Side-chain replacements in a minibinder against a Burkholderiales NIPSNAP protein

The starting design was a 71-residue minibinder that laid its second helix against a NIPSNAP domain-containing protein from Burkholderiales, covering a helical patch and an adjoining loop. All structures and binding effects described here were computed, and none was measured.

Target sequence: MIIDQRTYTIPTGLLRDFLSLYATEGRAVQIEHLGPCHGYYTTEVGELNQVVHLWAYEDMADREARRNALEADPRWLAYRRKAAAAGHVIRQSNALLKQVDFDVFTSE

Starting design: GESVPEFSRRALRRVLEAPNLEDAEAILRYLVRRYREKRAAAGRAGEGDEELVRAVARVRREMVEYYRARQ

Co-folded model of the target and the binder:
């Protein structure tokens, strides 16, 4: 299992508007393609006006297939167009993470 | 693989963990899509489709009843 940790930077003053538009027009479509979100957060301390959200995939091929299907969905494209026109996301980055299985380290 | 009855029980468990009906419906569509993909990858595309359609309808009905009772 891999985790795609995604970080968006949003202009000061627009975080609530971003979350509202995402919640009403993008989130259900994203869940339909990617499954339940593994976690969706805002930063409380540090670099403010960011969201950090995590999505689980079986492997890189699964990630490619799921994301391609999402990015081909007209509902998702319509949401992204609105968010882009509103300037909601000015920067994004990601990290691909592997889940740690502690049983490997304690089983002998 | 997972049989349609096994999938149906797993799907119901998973959708009732959602925070609301809208999320539960999105999760159900995701689970059905993934189930069909796994069957196709195993060379069993379309096998049991009528049974799957009925099972999904049952899960959705139970899901809607669950969330309606908690309004």
């Amino acid at each position: 299992m891999i985790i795609d940790q995604r970080t968006y930077t949003i202009p000061t003053g627009l975080l609530r508007d971003f979350l509202s538009l995402y919640a009403t027009e993008g989130r259900a479509v994203q869940i339909e393609h990617l499954g339940p979100c593994h976690g969706y957060y805002t930063t409380e301390v540090g670099e403010l006006n960011q969201v950090v959200h995590l999505w689980a995939y079986e492997d890189m091929a699964d990630r490619e297939a799921r994301r391609n299907a999402l990015e081909a969905d007209p509902r998702w494209l319509a949401y992204r167009r609105k968010a882009a026109a509103a300037g909601h996301v000015i920067r994004q980055s990601n990290a691909l993470l592997k889940q740690v299985d502690f049983d490997v380290f304690t089983s002998e | 693989g997972e049989s349609v009855p096994e999938f149906s029980r797993r799907a119901l468990r998973r959708v009732l963990e959602a925070p609301n009906l809208e999320d539960a419906e999105a999760i159900l569509r995701y689970l059905v899509r993934r189930y069909r993909e796994k069957r196709a990858a195993a060379g069993r595309a379309g096998e049991g489709d009528e049974e799957l359609v009925r099972a999904v309808a049952r899960v959705r009905r139970e899901m809607v009843e669950y969330y309606r009772a908690r309004q």

Binder A26 rested against target A28 and I31, binder I27 against target P36, and binder Y30 along the target stretch from E32 to P36. Salt bridges surrounded this core, running from binder D23 to target R27, from binder R29 and R33 to target E32, from binder R34 to target E58 and D62, and from binder K38 to target E58.

The first variant, E37->R in helix 2, ranked better than the start. The glutamate had made no lasting contact, and the arginine only grazed target D62, A65 and R66. A positive charge may have suited the neighborhood of D62, but such light contacts explained little, especially as binder R33 also came near the like charge of target R75. This variant became the working design.

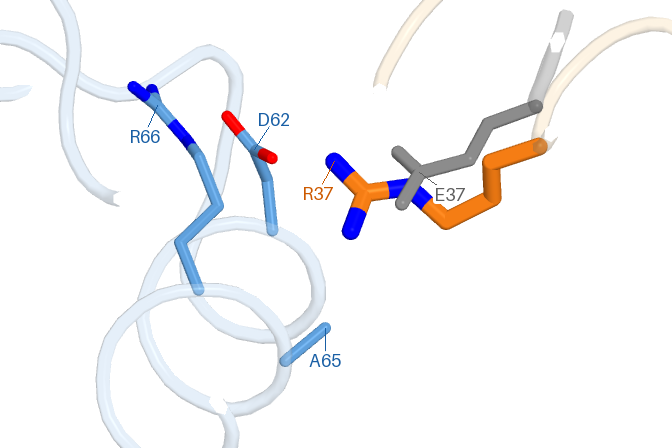
E37->R beside target D62, A65 and R66, with the old side chain in gray, the new one in orange and target residues in blue. Here and below, any dashes link polar atoms that lie close in one sampled model; only those that persist from model to model count as bonds in the text.

With I27->H, predicted affinity fell sharply. Histidine still met target P36, as isoleucine had, while binder R34 stopped packing against target R66. A flat, polar ring was probably a poor substitute for an aliphatic side chain against the nonpolar proline. The working design kept I27.

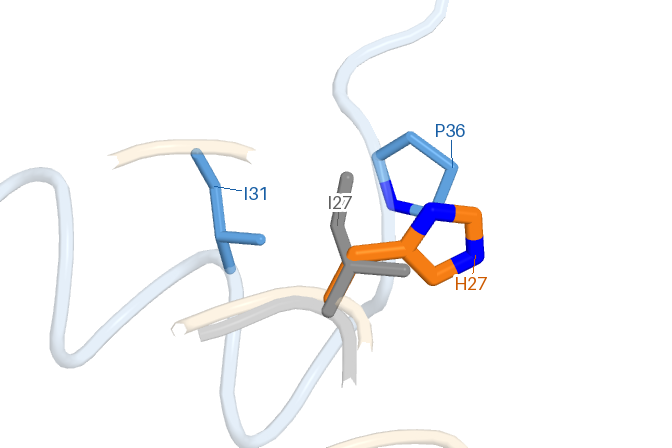
I27->H with target I31 and P36.

A18->E, in a binder loop, was expected to enhance affinity. Neither residue held a contact with the target in this model. Elsewhere, binder I27 gained packing against target I31, and binder K38 lost its salt bridge to target E58, so the contacts offered no clear explanation. The replacement joined E37->R in the working design.

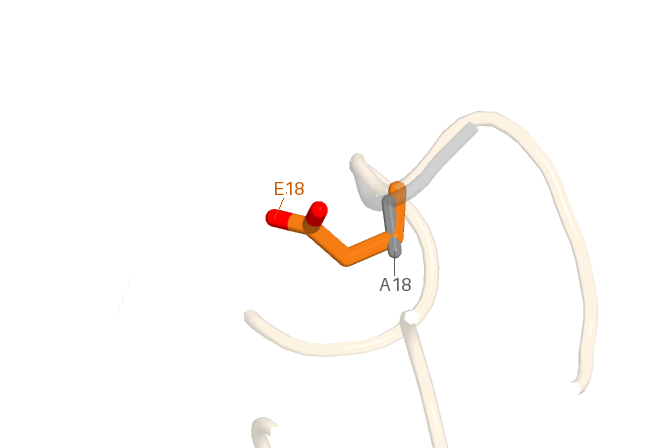
A18->E, with no target residue near enough to be drawn.

A26->F was predicted to destabilize the complex severely. Phenylalanine touched target A28 and I31 just as alanine had, and binder R34 lost its packing against target R66. The ring added bulk without finding a new partner, which suggested that the two helices lay too close together to accommodate it. Alanine stayed.

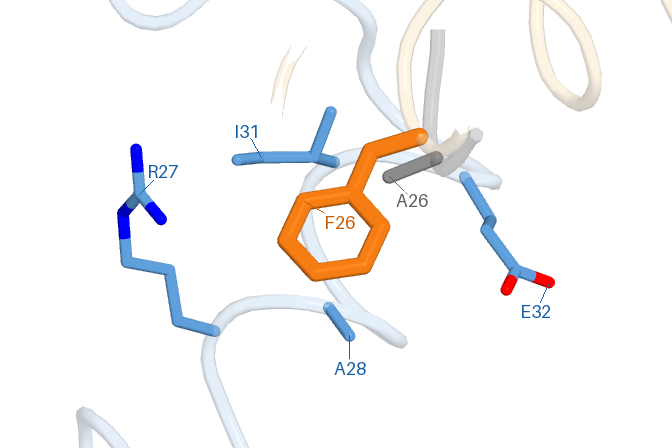
A26->F facing target R27, A28, I31 and E32.

The variant R29->Y ranked worse and was set aside. Both side chains lay against target E32, but with tyrosine present, binder Y30 and R33 no longer packed against target H33. A flexible, positive arginine was plausibly a better neighbor for the glutamate than a rigid, neutral ring.

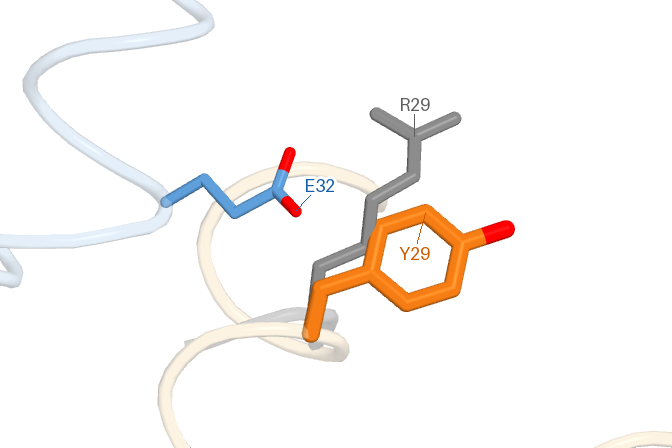
R29->Y next to target E32.

Predicted affinity rose with I27->L. Leucine kept the isoleucine's contacts with target I31 and P36 and also reached G35. Around it, binder E18 formed a salt bridge with target R27, and binder E22 and D23 settled against target A28 and I31, respectively. Binder R33 gave up its salt bridge to target E32 and its packing against H33, but also escaped the like charge of R75. Moving the side-chain branch one carbon outward may have let this end of the helix seat more snugly. The working design now carried A18->E/I27->L/E37->R.

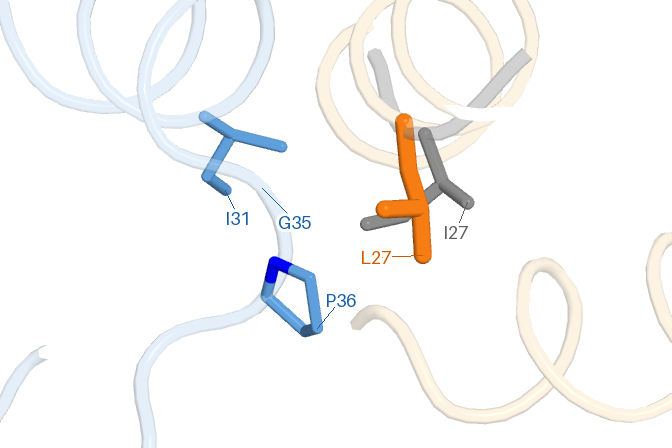
I27->L against target I31, G35 and P36.

A26->K was predicted to impair binding greatly. Alanine had by now been nestled among target A28, I31 and E32, whereas the lysine variant could not be placed reliably on the target, and it was dropped. Any attraction to E32 was presumably outweighed by the difficulty of fitting a long, charged chain into a methyl-sized space.

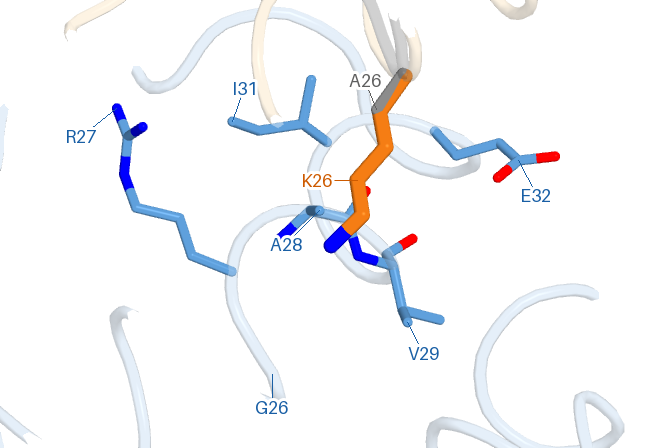
A26->K laid onto the earlier design's pose, with target G26, R27, A28, V29, I31 and E32.

Y30->W left predicted affinity essentially unchanged. Tryptophan covered the same target residues, E32 through P36 plus R66, and traded the tyrosine's hydrogen bond to R66 for one to the backbone of H33. The site seemed to accept either large aromatic with a hydrogen-bonding group. The working design retained tyrosine.

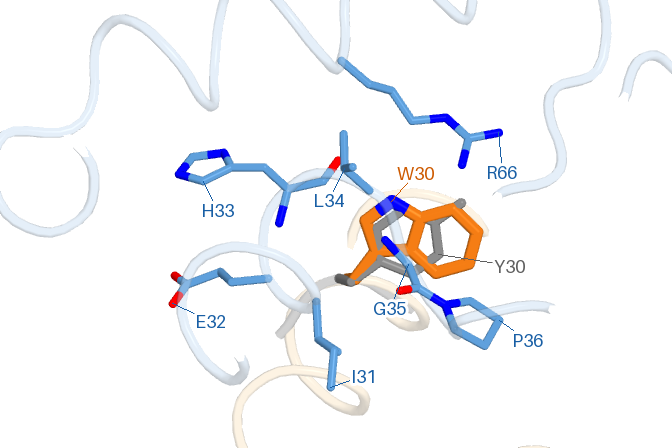
Y30->W along target I31 through P36 and R66.

L27->F ranked far worse than the working design. Phenylalanine still reached target G35 and P36 but lost I31. The binder also lost the E18 salt bridge to target R27, the D23 contact with target I31 and the A26 contact with target E32, although its R33 regained a salt bridge to E32. Together with the histidine result, this suggested that rings fitted the position poorly, whether polar or not. Leucine remained.

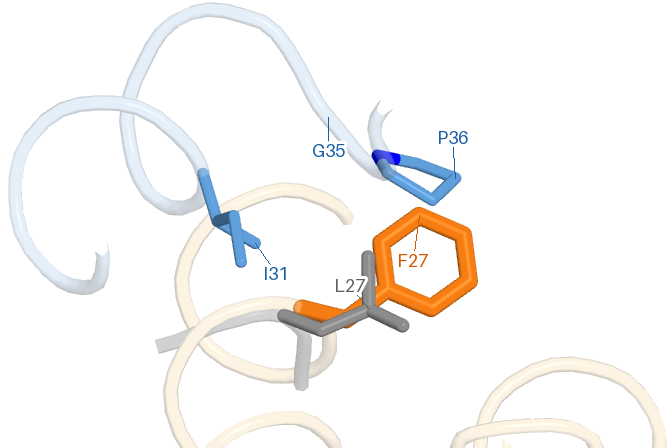
L27->F near target I31, G35 and P36.

A steep fall in predicted affinity followed A26->W, which was not kept. Where alanine had fitted against target A28, I31 and E32, tryptophan gave no dependable arrangement of the complex, so its contacts could not be read. Crowding was the likely cause, as with phenylalanine.

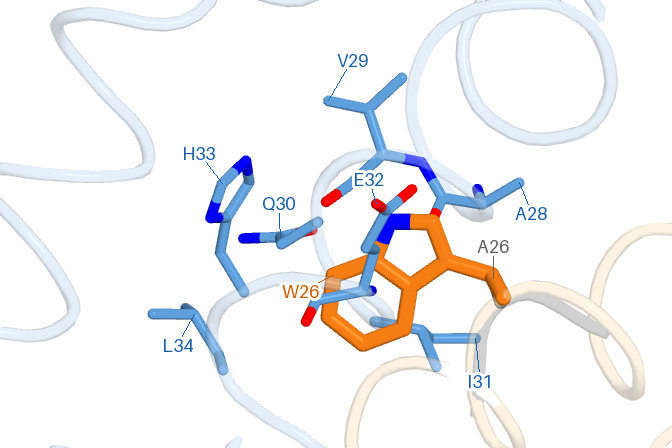
A26->W superimposed on the earlier design's pose, with target A28 through L34.

E50->P, in the binder's third helix, ranked about level with the working design. Neither residue engaged the target. Proline often disturbs a helix, but no penalty was evident here, and with no gain either, the replacement was left out.

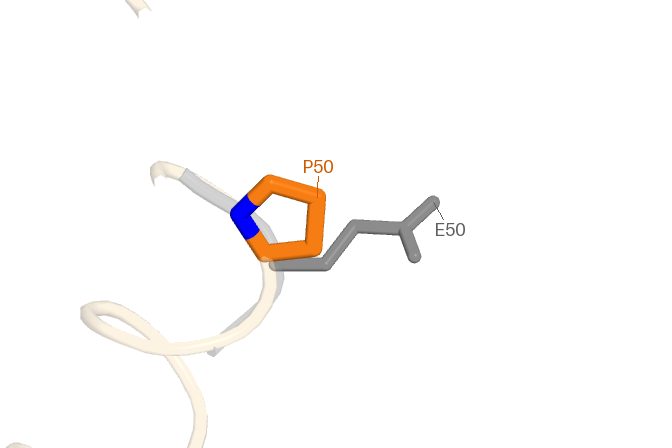
E50->P, with no target residue within drawing distance.

A26->L was expected to reduce affinity substantially. Leucine held on to target A28 and I31 but lost the alanine's contact with E32. Binder E18, E22 and D23 also lost their respective contacts with target R27, A28 and I31, as though the larger side chain had propped open that end of the interface. The working design was unchanged.

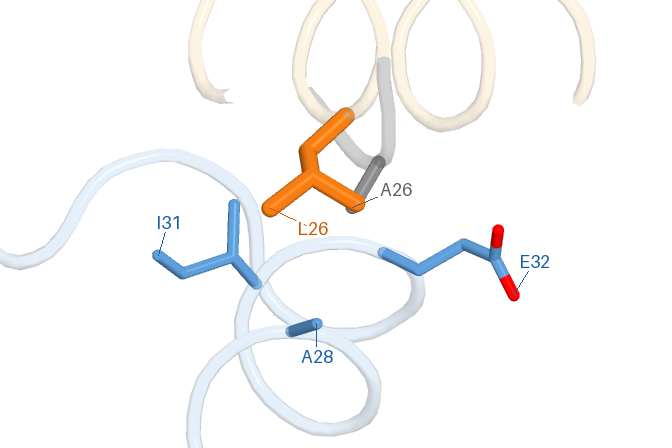
A26->L opposite target A28, I31 and E32.

A26->V ranked worse, though by less than the bulkier replacements there. Valine preserved the alanine's contacts with target A28, I31 and E32, and binder R33 picked up a salt bridge to target E32. Yet binder E18, E22 and D23 lost the same contacts as in the leucine variant. Even two extra methyl groups appeared to be too much, and alanine was retained.

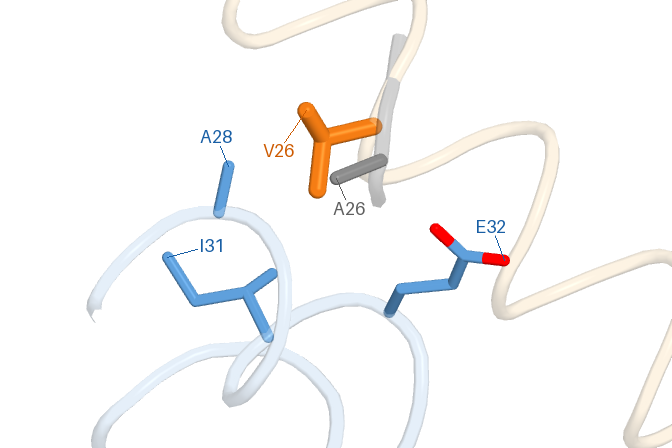
A26->V among target A28, I31 and E32.

The replacement A26->N was predicted to destabilize the complex strongly and was discarded. No trustworthy binding geometry emerged to compare with the alanine's fit against target A28, I31 and E32. Asparagine probably combined excess size with the cost of burying a polar amide.

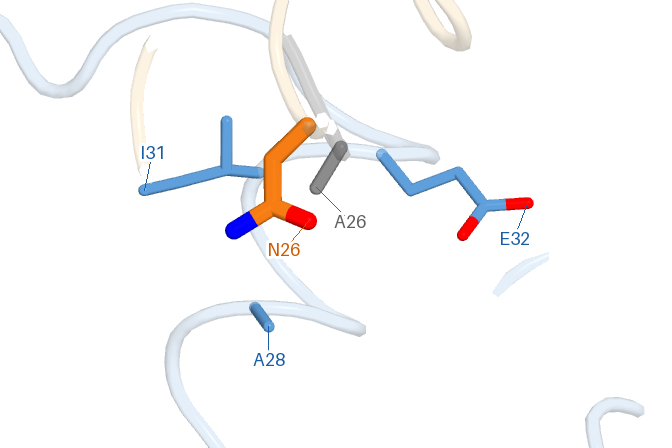
A26->N with target A28, I31 and E32.

E22->I made no appreciable difference to the ranking. Glutamate had leaned on target A28, and isoleucine only brushed it. Since removing the charge and loosening the contact mattered so little, this position probably contributed little to the interface. E22 stayed in place.

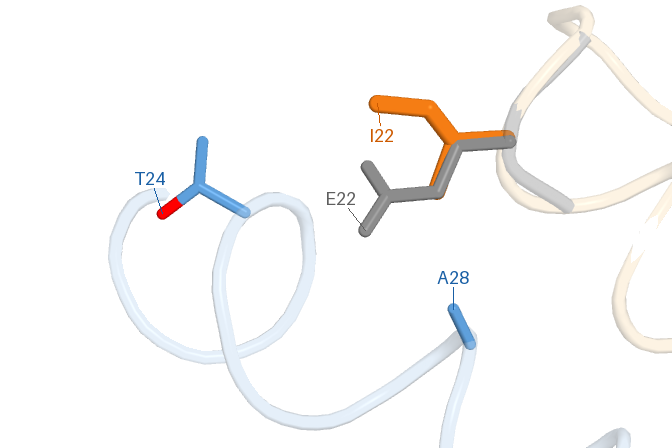
E22->I beside target T24 and A28.

D23->N was predicted to impair binding. Aspartate had formed a salt bridge with target R27 and lain against I31, whereas asparagine made only glancing contact with R27, A28 and I31. Binder A26 also lost target I31, while binder R33 gained a hydrogen bond to the backbone of target H33. Because the two side chains are nearly the same size, the missing negative charge was the likeliest cause. Aspartate was kept.

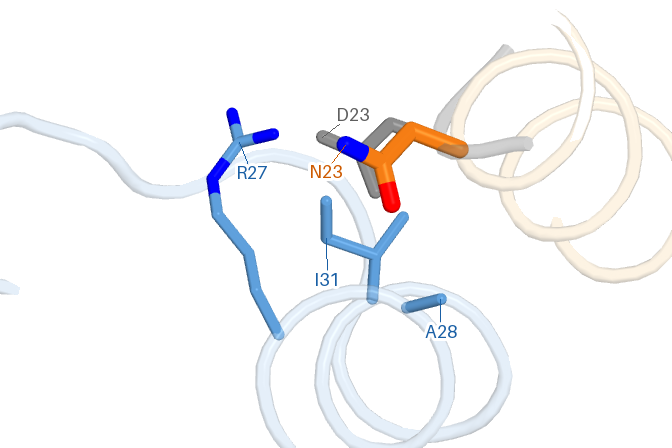
D23->N near target R27, A28 and I31.

With R33->N, the design ranked far worse. Arginine had donated a hydrogen bond to the backbone of target E32, and asparagine found no stable partner on the target. Its amide can also donate hydrogen bonds, but it was probably too short to span the gap. The working design kept R33.

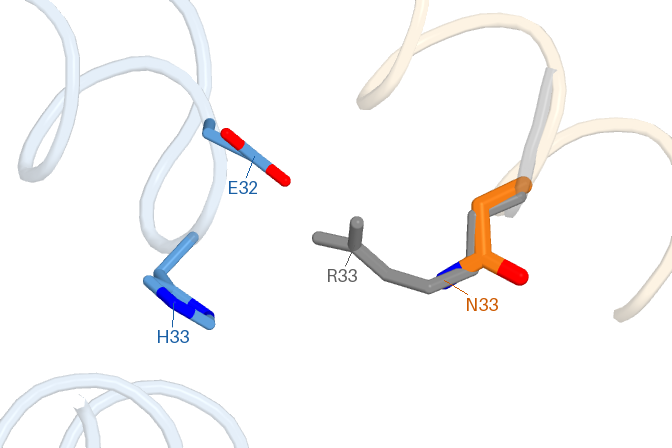
R33->N facing target E32 and H33.

E18->A, which restored the starting residue, was expected to reduce affinity greatly. Alanine could not replace the salt bridge to target R27. Binder D23 and L27 both lost target I31, and binder A26 lost target E32, although binder R33 recovered its salt bridge to E32. The glutamate had been favored even before its own bridge appeared, so it may have helped through longer-range attraction or the shape of the loop as well as by direct pairing. E18 was retained.

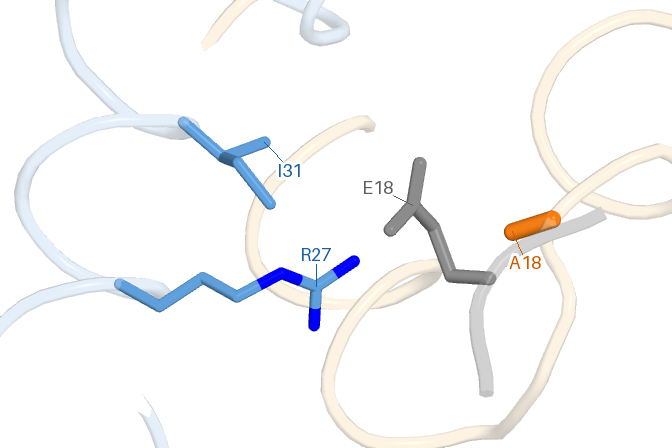
E18->A with target R27 and I31.

The best design overall was A18->E/I27->L/E37->R. It ranked far better than the start, and its interface was predicted with confidence.

Final design: GESVPEFSRRALRRVLEEPNLEDAEALLRYLVRRYRRKRAAAGRAGEGDEELVRAVARVRREMVEYYRARQ

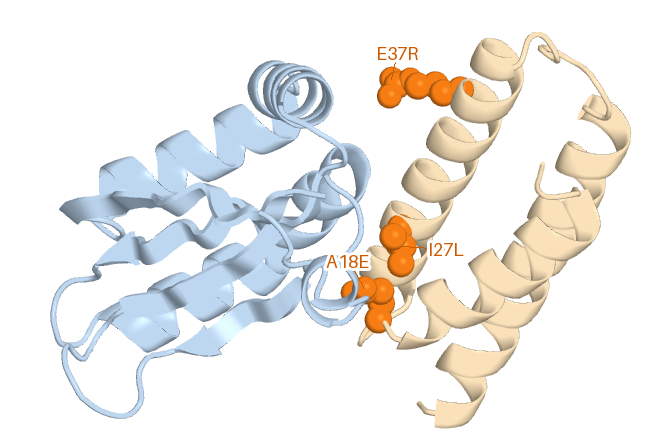
The whole final complex, with the target in pale blue, the binder in pale orange and the side chains that differ from the start as orange spheres.

Against this target, the predictions favored a helix fitted closely to the surface from target A28 to P36, with binder positions 26, 27 and 30 forming the core. Position 26 needed to stay small, as alanine outranked every larger residue tried. Position 27 preferred an aliphatic side chain, with leucine the best match for target I31, G35 and P36. Position 30 accepted either tyrosine or tryptophan spread across target E32 to P36 and R66.

Around that core, the predictions favored acidic residues at binder positions 18 and 23 facing target R27, and arginines at 29 and 33 reaching target E32. Arginine also outranked glutamate at binder position 37, while binder R34 paired with target E58 and D62 but was never varied. Binder positions 22 and 50 each tolerated the one replacement tried. The changes to avoid were added bulk at 26, rings at 27, loss of the negative charge at 18 or 23, and shorter, neutral substitutes for the arginines at 29 and 33.